# Refining a minibinder against a type-4 uracil-DNA glycosylase

How can a small helical protein grip a surface that is rich in arginine, dotted with acidic residues and lined with exposed loop backbone? Charges must find partners, and polar groups that lose their water need hydrogen bonds in return. This was the problem posed by a site on the type-4 uracil-DNA glycosylase of an Actinomycetes bacterium, an enzyme of the family that removes uracil from DNA.

Target sequence: MSNSRGIAELEVIRMEAQGCQRCELAESRGHVVFGEGRADANVFFIGEAPGRLEDEQGLPFVGRSGVLLRSLLADAGVAEEEVFITSVIKCRPPDNRDPKRDEISACSGWLEAQVQLIAPLLICTLGNFALRLVRGDRAGISSVHGVPEEREVFGHAALVLPLFHPAAALRSTQTRSLLRDDIAQIPALLREAERQRSASPSA

Starting binder, 82 residues: MLEGVSPRGLEIMEEVAQDYLEASAGTGTTALDEDDIYEARIEVRYRASDNEDADDITERFNALLSAERDALAVLEAVEAAL

The predicted pose of the binder on its target:
């Protein structure tokens, strides 16, 4: 019953997002890339922005970096049913330039609603823009990747795992190896998060 | 284009350019398409993230990628600046 309501609410905001005019990217995008996955996903991935193929298809992480990410998740035993994938901004910047601060700010309401509705146990940031949004500081991904941390994200308490953006791992075997090792932690982190949730409700 | 880039910035650019050149081996081309350029910009940004001049490194590398659109040409330009 509660799952049905959460599913319906997520679909309402997905439909609203398709017509979003909150920032200048509405003028240049092909499609709004809201995100993909189940409303009851336990793992929530936050990328940077849609690329060319994502913009054309309206789906997150369908390009080369998305294929790599999904391959690494499969190798780690993370089921597709466990994940929801989205990005800091839902519309492609022209020429895939970096997101602007005002674009991130304008778009953050969609991300906030997704986090609150899905209420994931684990939030994985993919790259510096997502990391900065979630942590609120300027630490670089190279210094914090793979180190899980409890945080409140949009009022929701979750375990946060900073990860390299998979685009940075496409041609760097060292970065790919680091990303693989970091992703391999996800099942254990989920088990620990589930243990803590079960232990907390009575207190 | 690379005048005044820090020695560490040039090393980072060289490492990324070498990765792209090696990835092009056996493909019949060293040309970089729009997706390659985007991906390389992301990689430089992350490698430079602990540097005070990270924004400058990334902007200069992106300009070089866009001007050359070729992994070998990019590497040669970076090596000439080293």
């Amino acid at each position: 019953m509660s799952n049905s309501r959460g599913i319906a609410e997520l679909e309402v905001i997905r439909m609203e997002a398709q017509g979003c005019q909150r920032c200048e990217l509405a003028e240049s995008r092909g499609h709004v890339v809201f995100g993909e996955g189940r409303a009851d996903a336990n793992v929530f991935f936050i990328g940077e922005a849609p690329g060319r193929l994502e913009d054309e298809q309206g789906l997150p992480f369908v390009g080369r970096s998305g294929v790599l990410l999904r391959s690494l998740l499969a190798d780690a035993g993370v089921a597709e049913e466990e994940v929801f994938i989205t990005s800091v901004i839902k519309c492609r910047p022209p020429d895939n330039r970096d997101p602007k601060r005002d674009e991130i700010s304008a778009c953050s309401g969609w991300l906030e609603a997704q986090v609150q509705l899905i209420a994931p146990l684990l939030i994985c940031t993919l790259g510096n823009f997502a990391l900065r949004l979630v942590r609120g500081d300027r630490a670089g991904i190279s210094s914090v990747h793979g180190v899980p941390e409890e945080r409140e994200v949009f009022g929701h308490a979750a375990l946060v795992l900073p990860l390299f953006h998979p685009a940075a791992a496409l041609r760097s075997t060292q970065t790919r190896s680091l990303l693989r090792d970091d992703i391999a932690q996800i099942p254990a982190l989920l088990r620990e998060a589930e243990r803590q949730r079960s232990a907390s409700p009575s207190a | 284009m690379l005048e005044g880039v820090s020695p560490r910035g040039l090393e980072i650019m060289e490492e990324v350019a070498q990765d792209y050149l090696e990835a092009s081996a056996g493909t019949g081309t060293t040309a970089l398409d729009e997706d390659d350029i985007y991906e390389a910009r992301i990689e430089v940004r992350y490698r430079a993230s602990d540097n005070e001049d990270a924004d400058d490194i990334t902007e200069r590398f992106n300009a070089l990628l866009s001007a050359e659109r070729d992994a070998l040409a990019v590497l040669e330009a970076v090596e000439a600046a080293l």

All structures and outcomes described here were predicted by computer, and none was checked by experiment.

The binder met the target mainly through its second helix. At each step, a script made one or more replacements in the current lead, and the variant was compared with that lead.

## Step 1: E39D/N62R

The E39D/N62R variant was predicted to bind much more tightly than the starting design, and it became the current lead.

In the second helix, E39 had formed salt bridges with target R64 and R171 and rested against L170. The shorter D39 gave up R171, kept the other two and touched A167. In the third helix, N62 had no lasting contact, whereas R62 hydrogen-bonded to the backbone of target D95 and lay along N96 and R97. Binder E34 and I37 also picked up contacts with N96. A firmer hold on this loop is a plausible explanation, although the two replacements could not be credited separately.

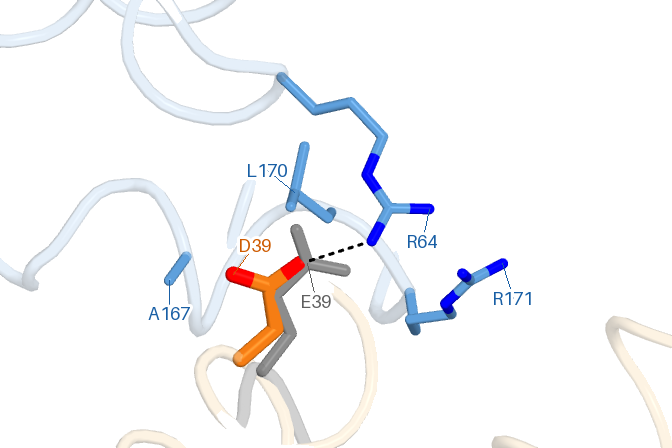
E39D beside target R64, A167, L170 and R171, with the old side chain in gray, the new one in orange and target residues in blue. The close-ups each come from a single predicted structure, whose polar contacts are dashed; the text counts only contacts that most of the models share.

## Step 2: R41T

R41T weakened predicted binding and was not kept.

From the second helix, R41 had bridged to target E48 and D98, hydrogen-bonded to the N96 backbone and lain against N96, R97 and D98. Threonine, short and uncharged, only grazed D98. This acidic patch seemed to need both the reach and the positive charge of arginine.

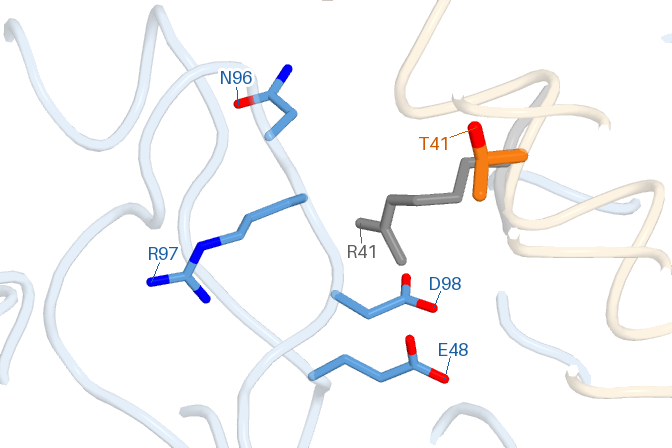
R41T with target E48, N96, R97 and D98.

## Step 3: Y38R

With Y38R, the design was predicted to bind more tightly, and this variant took over as the current lead.

Y38, in the second helix, had hydrogen-bonded to the backbone of target A49 and leaned on G51. Arginine did both and also touched N96, while binder E43 gained contact with target A168. The long, flexible side chain may have helped by spanning two target loops at once.

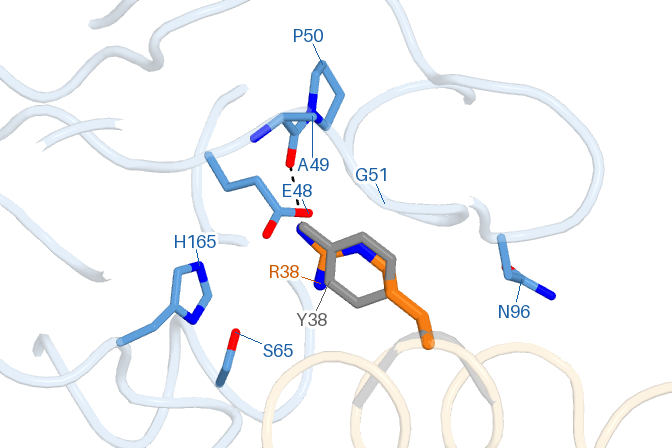
Y38R among target residues including A49, G51 and N96.

## Step 4: D56E

D56E left predicted binding essentially unchanged, so the current lead stayed.

Neither residue at this third-helix position had a steady contact with the target. Lengthening the side chain preserved its charge and found no new partner.

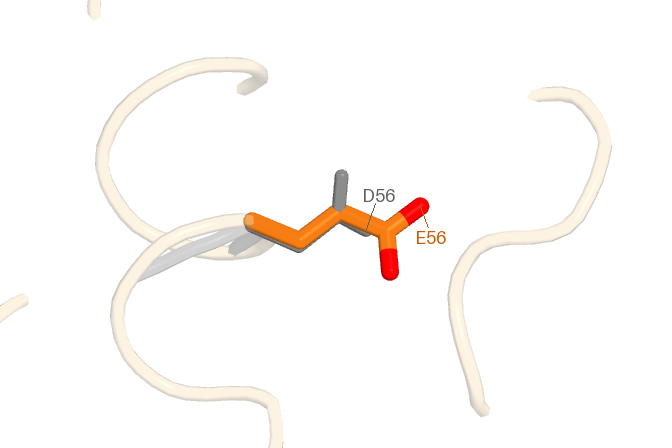
D56E, with no target residue near enough to be drawn.

## Step 5: E34R/I42H

The pair E34R/I42H was predicted to bind far more weakly and was discarded.

The variant could not be placed reliably on the target, so its contacts were unknown. Both positions lay in the second helix, where E34 had brushed target R92 and N96, and I42 had nestled against E48, H165 and A167. Arginine might have been repelled by R92, or the polar histidine ring might have fitted the isoleucine's niche poorly. This step could not distinguish the two.

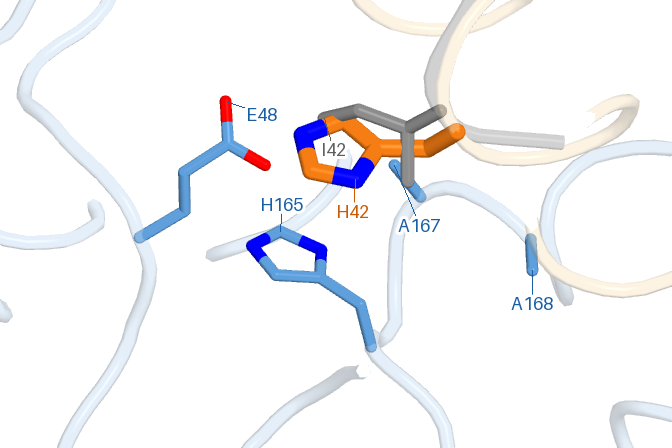
I42H with target E48, H165, A167 and A168.

## Step 6: R62Y

Predicted binding became much weaker with R62Y, and arginine was retained.

Tyrosine still hydrogen-bonded to the backbone of target D95 and touched R97, but it lost N96. Binder I37 and R41 also stopped resting against N96, and I42 left E48. The hydrogen bond alone was apparently insufficient. Arginine's fit along the loop, and perhaps its charge near D95 and D98, seemed to matter too.

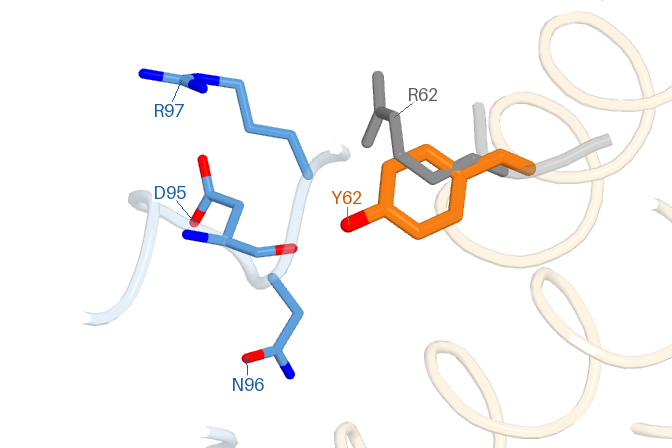
R62Y next to target D95, N96 and R97.

## Step 7: D50E

D50E made no appreciable difference to predicted binding and was set aside.

In the loop after the second helix, D50 had only skimmed target G140. Glutamate skimmed S142 and S143 instead, exchanging one marginal contact for another.

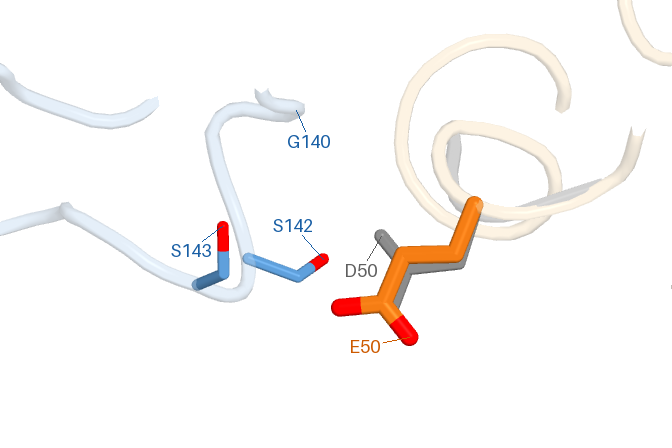
D50E near target G140, S142 and S143.

## Step 8: D36H/R41Y

Combining D36H with R41Y gave a design predicted to bind much more weakly, and it was dropped.

No dependable model of the complex emerged. D36, in the second helix, had formed salt bridges with target R64 and R171, while R41 had paired with E48 and D98. Largely neutral rings would be poor substitutes in either role. The result agreed with step 2 on R41, but the share due to D36H remained unknown.

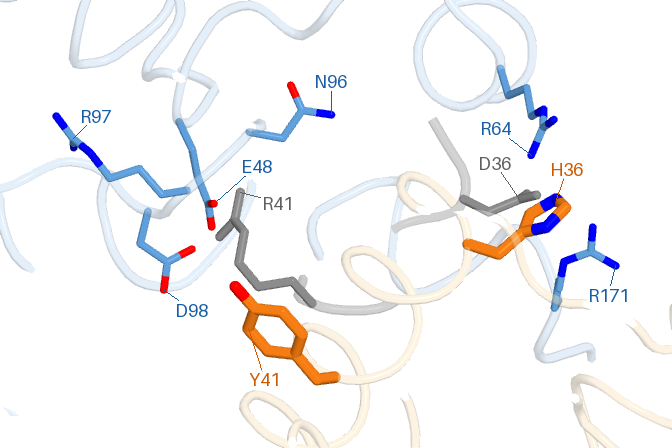
D36H/R41Y with target residues including E48, R64, D98 and R171.

## Step 9: R38V

The R38V variant was predicted to bind far more weakly than the current lead, which therefore kept R38.

Valine still touched target N96 but lost both G51 and the hydrogen bond to the A49 backbone. As in step 6, binder I37, R41 and I42 lost close contacts too. Tyrosine and arginine had each reached the loop containing A49 and G51, and valine was probably too short.

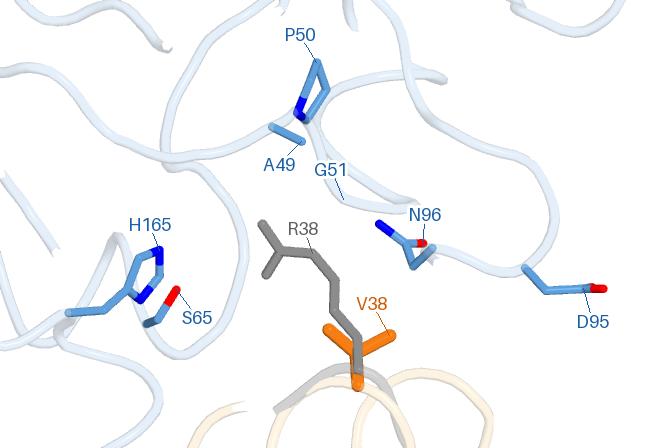
R38V with target residues including A49, G51 and N96.

## Step 10: Y46D

Y46D was predicted to tighten binding and was carried forward in the new current lead.

Near the end of the second helix, Y46 had sat against target I141, F164 and A168. Aspartate kept these neighbors and hydrogen-bonded to N128 and the H165 backbone, while its own backbone bonded to S142. Binder S49 gained hydrogen bonds to the backbone of I141 and S142.

Burying a carboxylate is costly unless donors are available to satisfy it, and this pocket appeared to supply them. Removing the bulky ring may also have let the following binder loop settle closer.

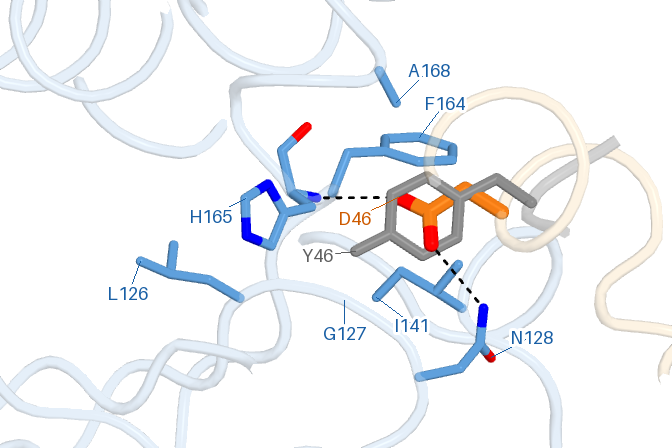
Y46D among target residues including N128, I141, F164, H165 and A168.

## Step 11: R41G/D50V

Much weaker binding was predicted for R41G/D50V, and neither replacement was kept.

Neither new residue maintained contact with the target. Glycine removed the interactions of R41 with E48 and the N96 to D98 stretch, and it could also have loosened the helix. Valine removed the hydrogen bonds that D50 had by then formed with S143 and the G140 backbone. Step 2 made the loss of R41 a likely contributor, but the cost of D50V was not isolated.

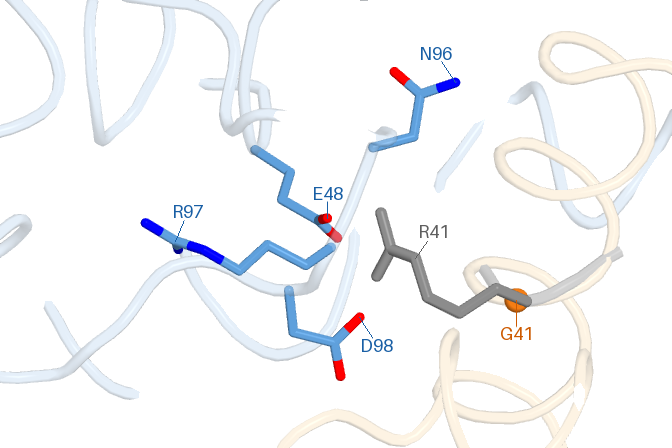
R41G with target E48, N96, R97 and D98.

## Step 12: R47Q

R47Q was predicted to bind about as tightly as the current lead and was not adopted.

At the end of the second helix, R47 had made only glancing contact with target S142 and S172. Glutamine formed a hydrogen bond with T175. A bond at the rim may do little more than replace one with water.

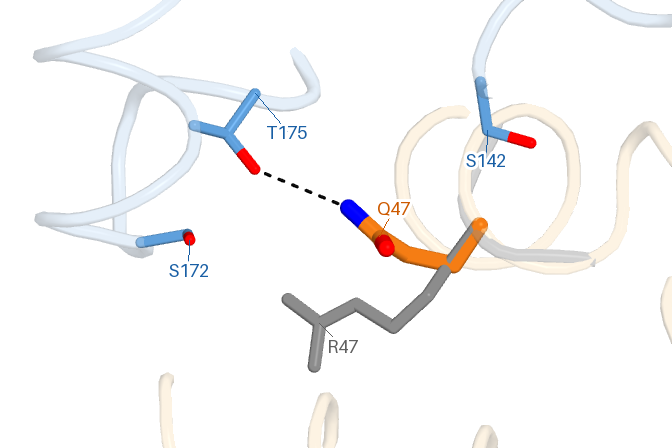
R47Q near target S142, S172 and T175.

## Step 13: D19G

Predicted binding hardly moved with D19G, and the current lead was unchanged.

D19, in the first helix, had rested against target R171 and S172 without forming a salt bridge. Glycine kept only a faint contact with R171, which suggested that the aspartate had contributed little.

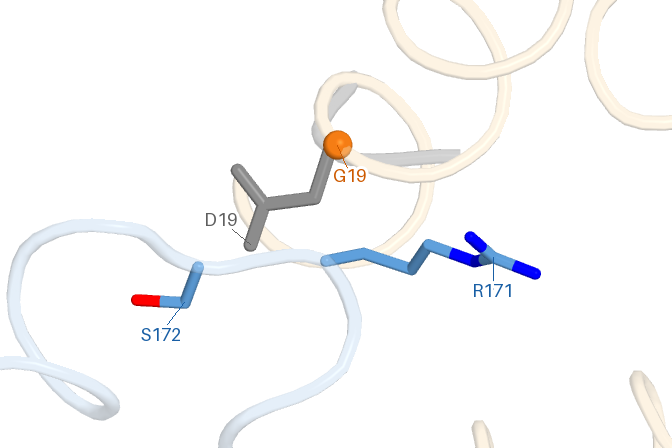
D19G beside target R171 and S172.

## Step 14: I37M

The I37M replacement was neutral for predicted binding, so isoleucine stayed.

I37 had leaned on target N96 from the second helix, and methionine scarcely touched it. This contact had also faded in several variants predicted to bind more weakly, but on its own it seemed to matter little.

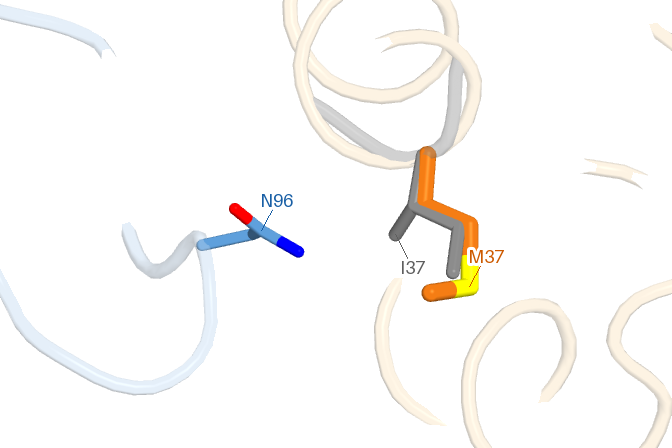
I37M beside target N96.

## Step 15: R38F/D39E

Together, R38F/D39E gave about the same predicted binding as the current lead and were not taken up.

Phenylalanine lost the hydrogen bond to target A49 but, unlike valine, reached both G51 and N96. Glutamate formed salt bridges with R64 and R171, which D39 lacked in this lead, and kept A167 and L170. A loss at one position might have offset a gain at the other, or both replacements might have been harmless.

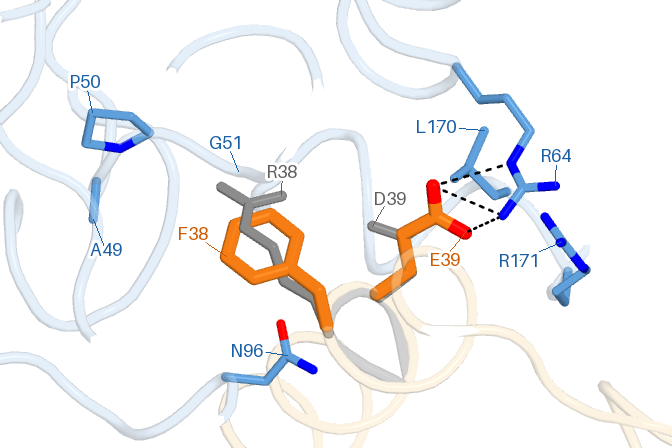
R38F/D39E with target residues including A49, G51, R64, N96 and R171.

## The resulting design

The best design overall came from step 10 and carried Y38R, E39D, Y46D and N62R. It was predicted to bind much more tightly than the starting binder, with a confidently modelled interface.

Final sequence: MLEGVSPRGLEIMEEVAQDYLEASAGTGTTALDEDDIRDARIEVRDRASDNEDADDITERFRALLSAERDALAVLEAVEAAL

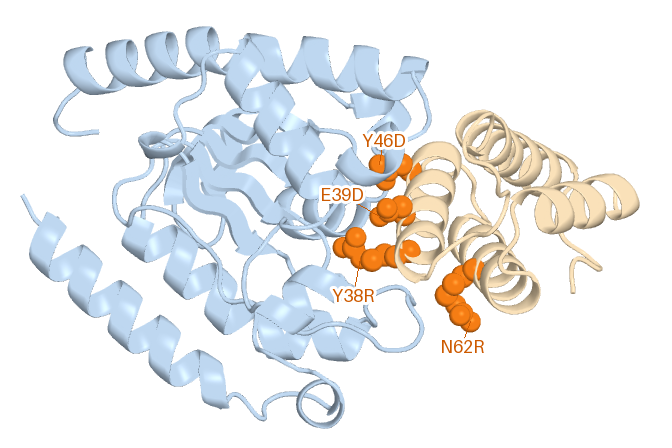
The whole final complex, with the target in pale blue, the binder in pale orange and the side chains that differ from the start as orange spheres.

## What this target wants from a binder

The predictions favored arginine at binder positions 41 and 62, holding the target loop from D95 to D98, with R41 also pairing with E48. Position 38 needed enough length to reach target G51, and arginine did better there than tyrosine. At position 46, aspartate was preferred to tyrosine, probably because it used the pocket's hydrogen-bond donors at N128 and H165.

In the modelled complex, acidic binder residues 33 to 36 paired with target R52, R64, R92 and R171, and I42 sat against H165 and A167. These are reasonable to preserve, although none was tested alone. Both aspartate and glutamate appeared workable at position 39. Positions 19, 37, 47 and 56 tolerated the replacements tried, as did position 50 for glutamate before Y46D was introduced.

The predictions argued against giving up R41, placing tyrosine at 62 or shortening 38 to valine. They also disfavored the combinations that removed a negative charge at 34, 36 or 50, though each included another replacement that could have been responsible.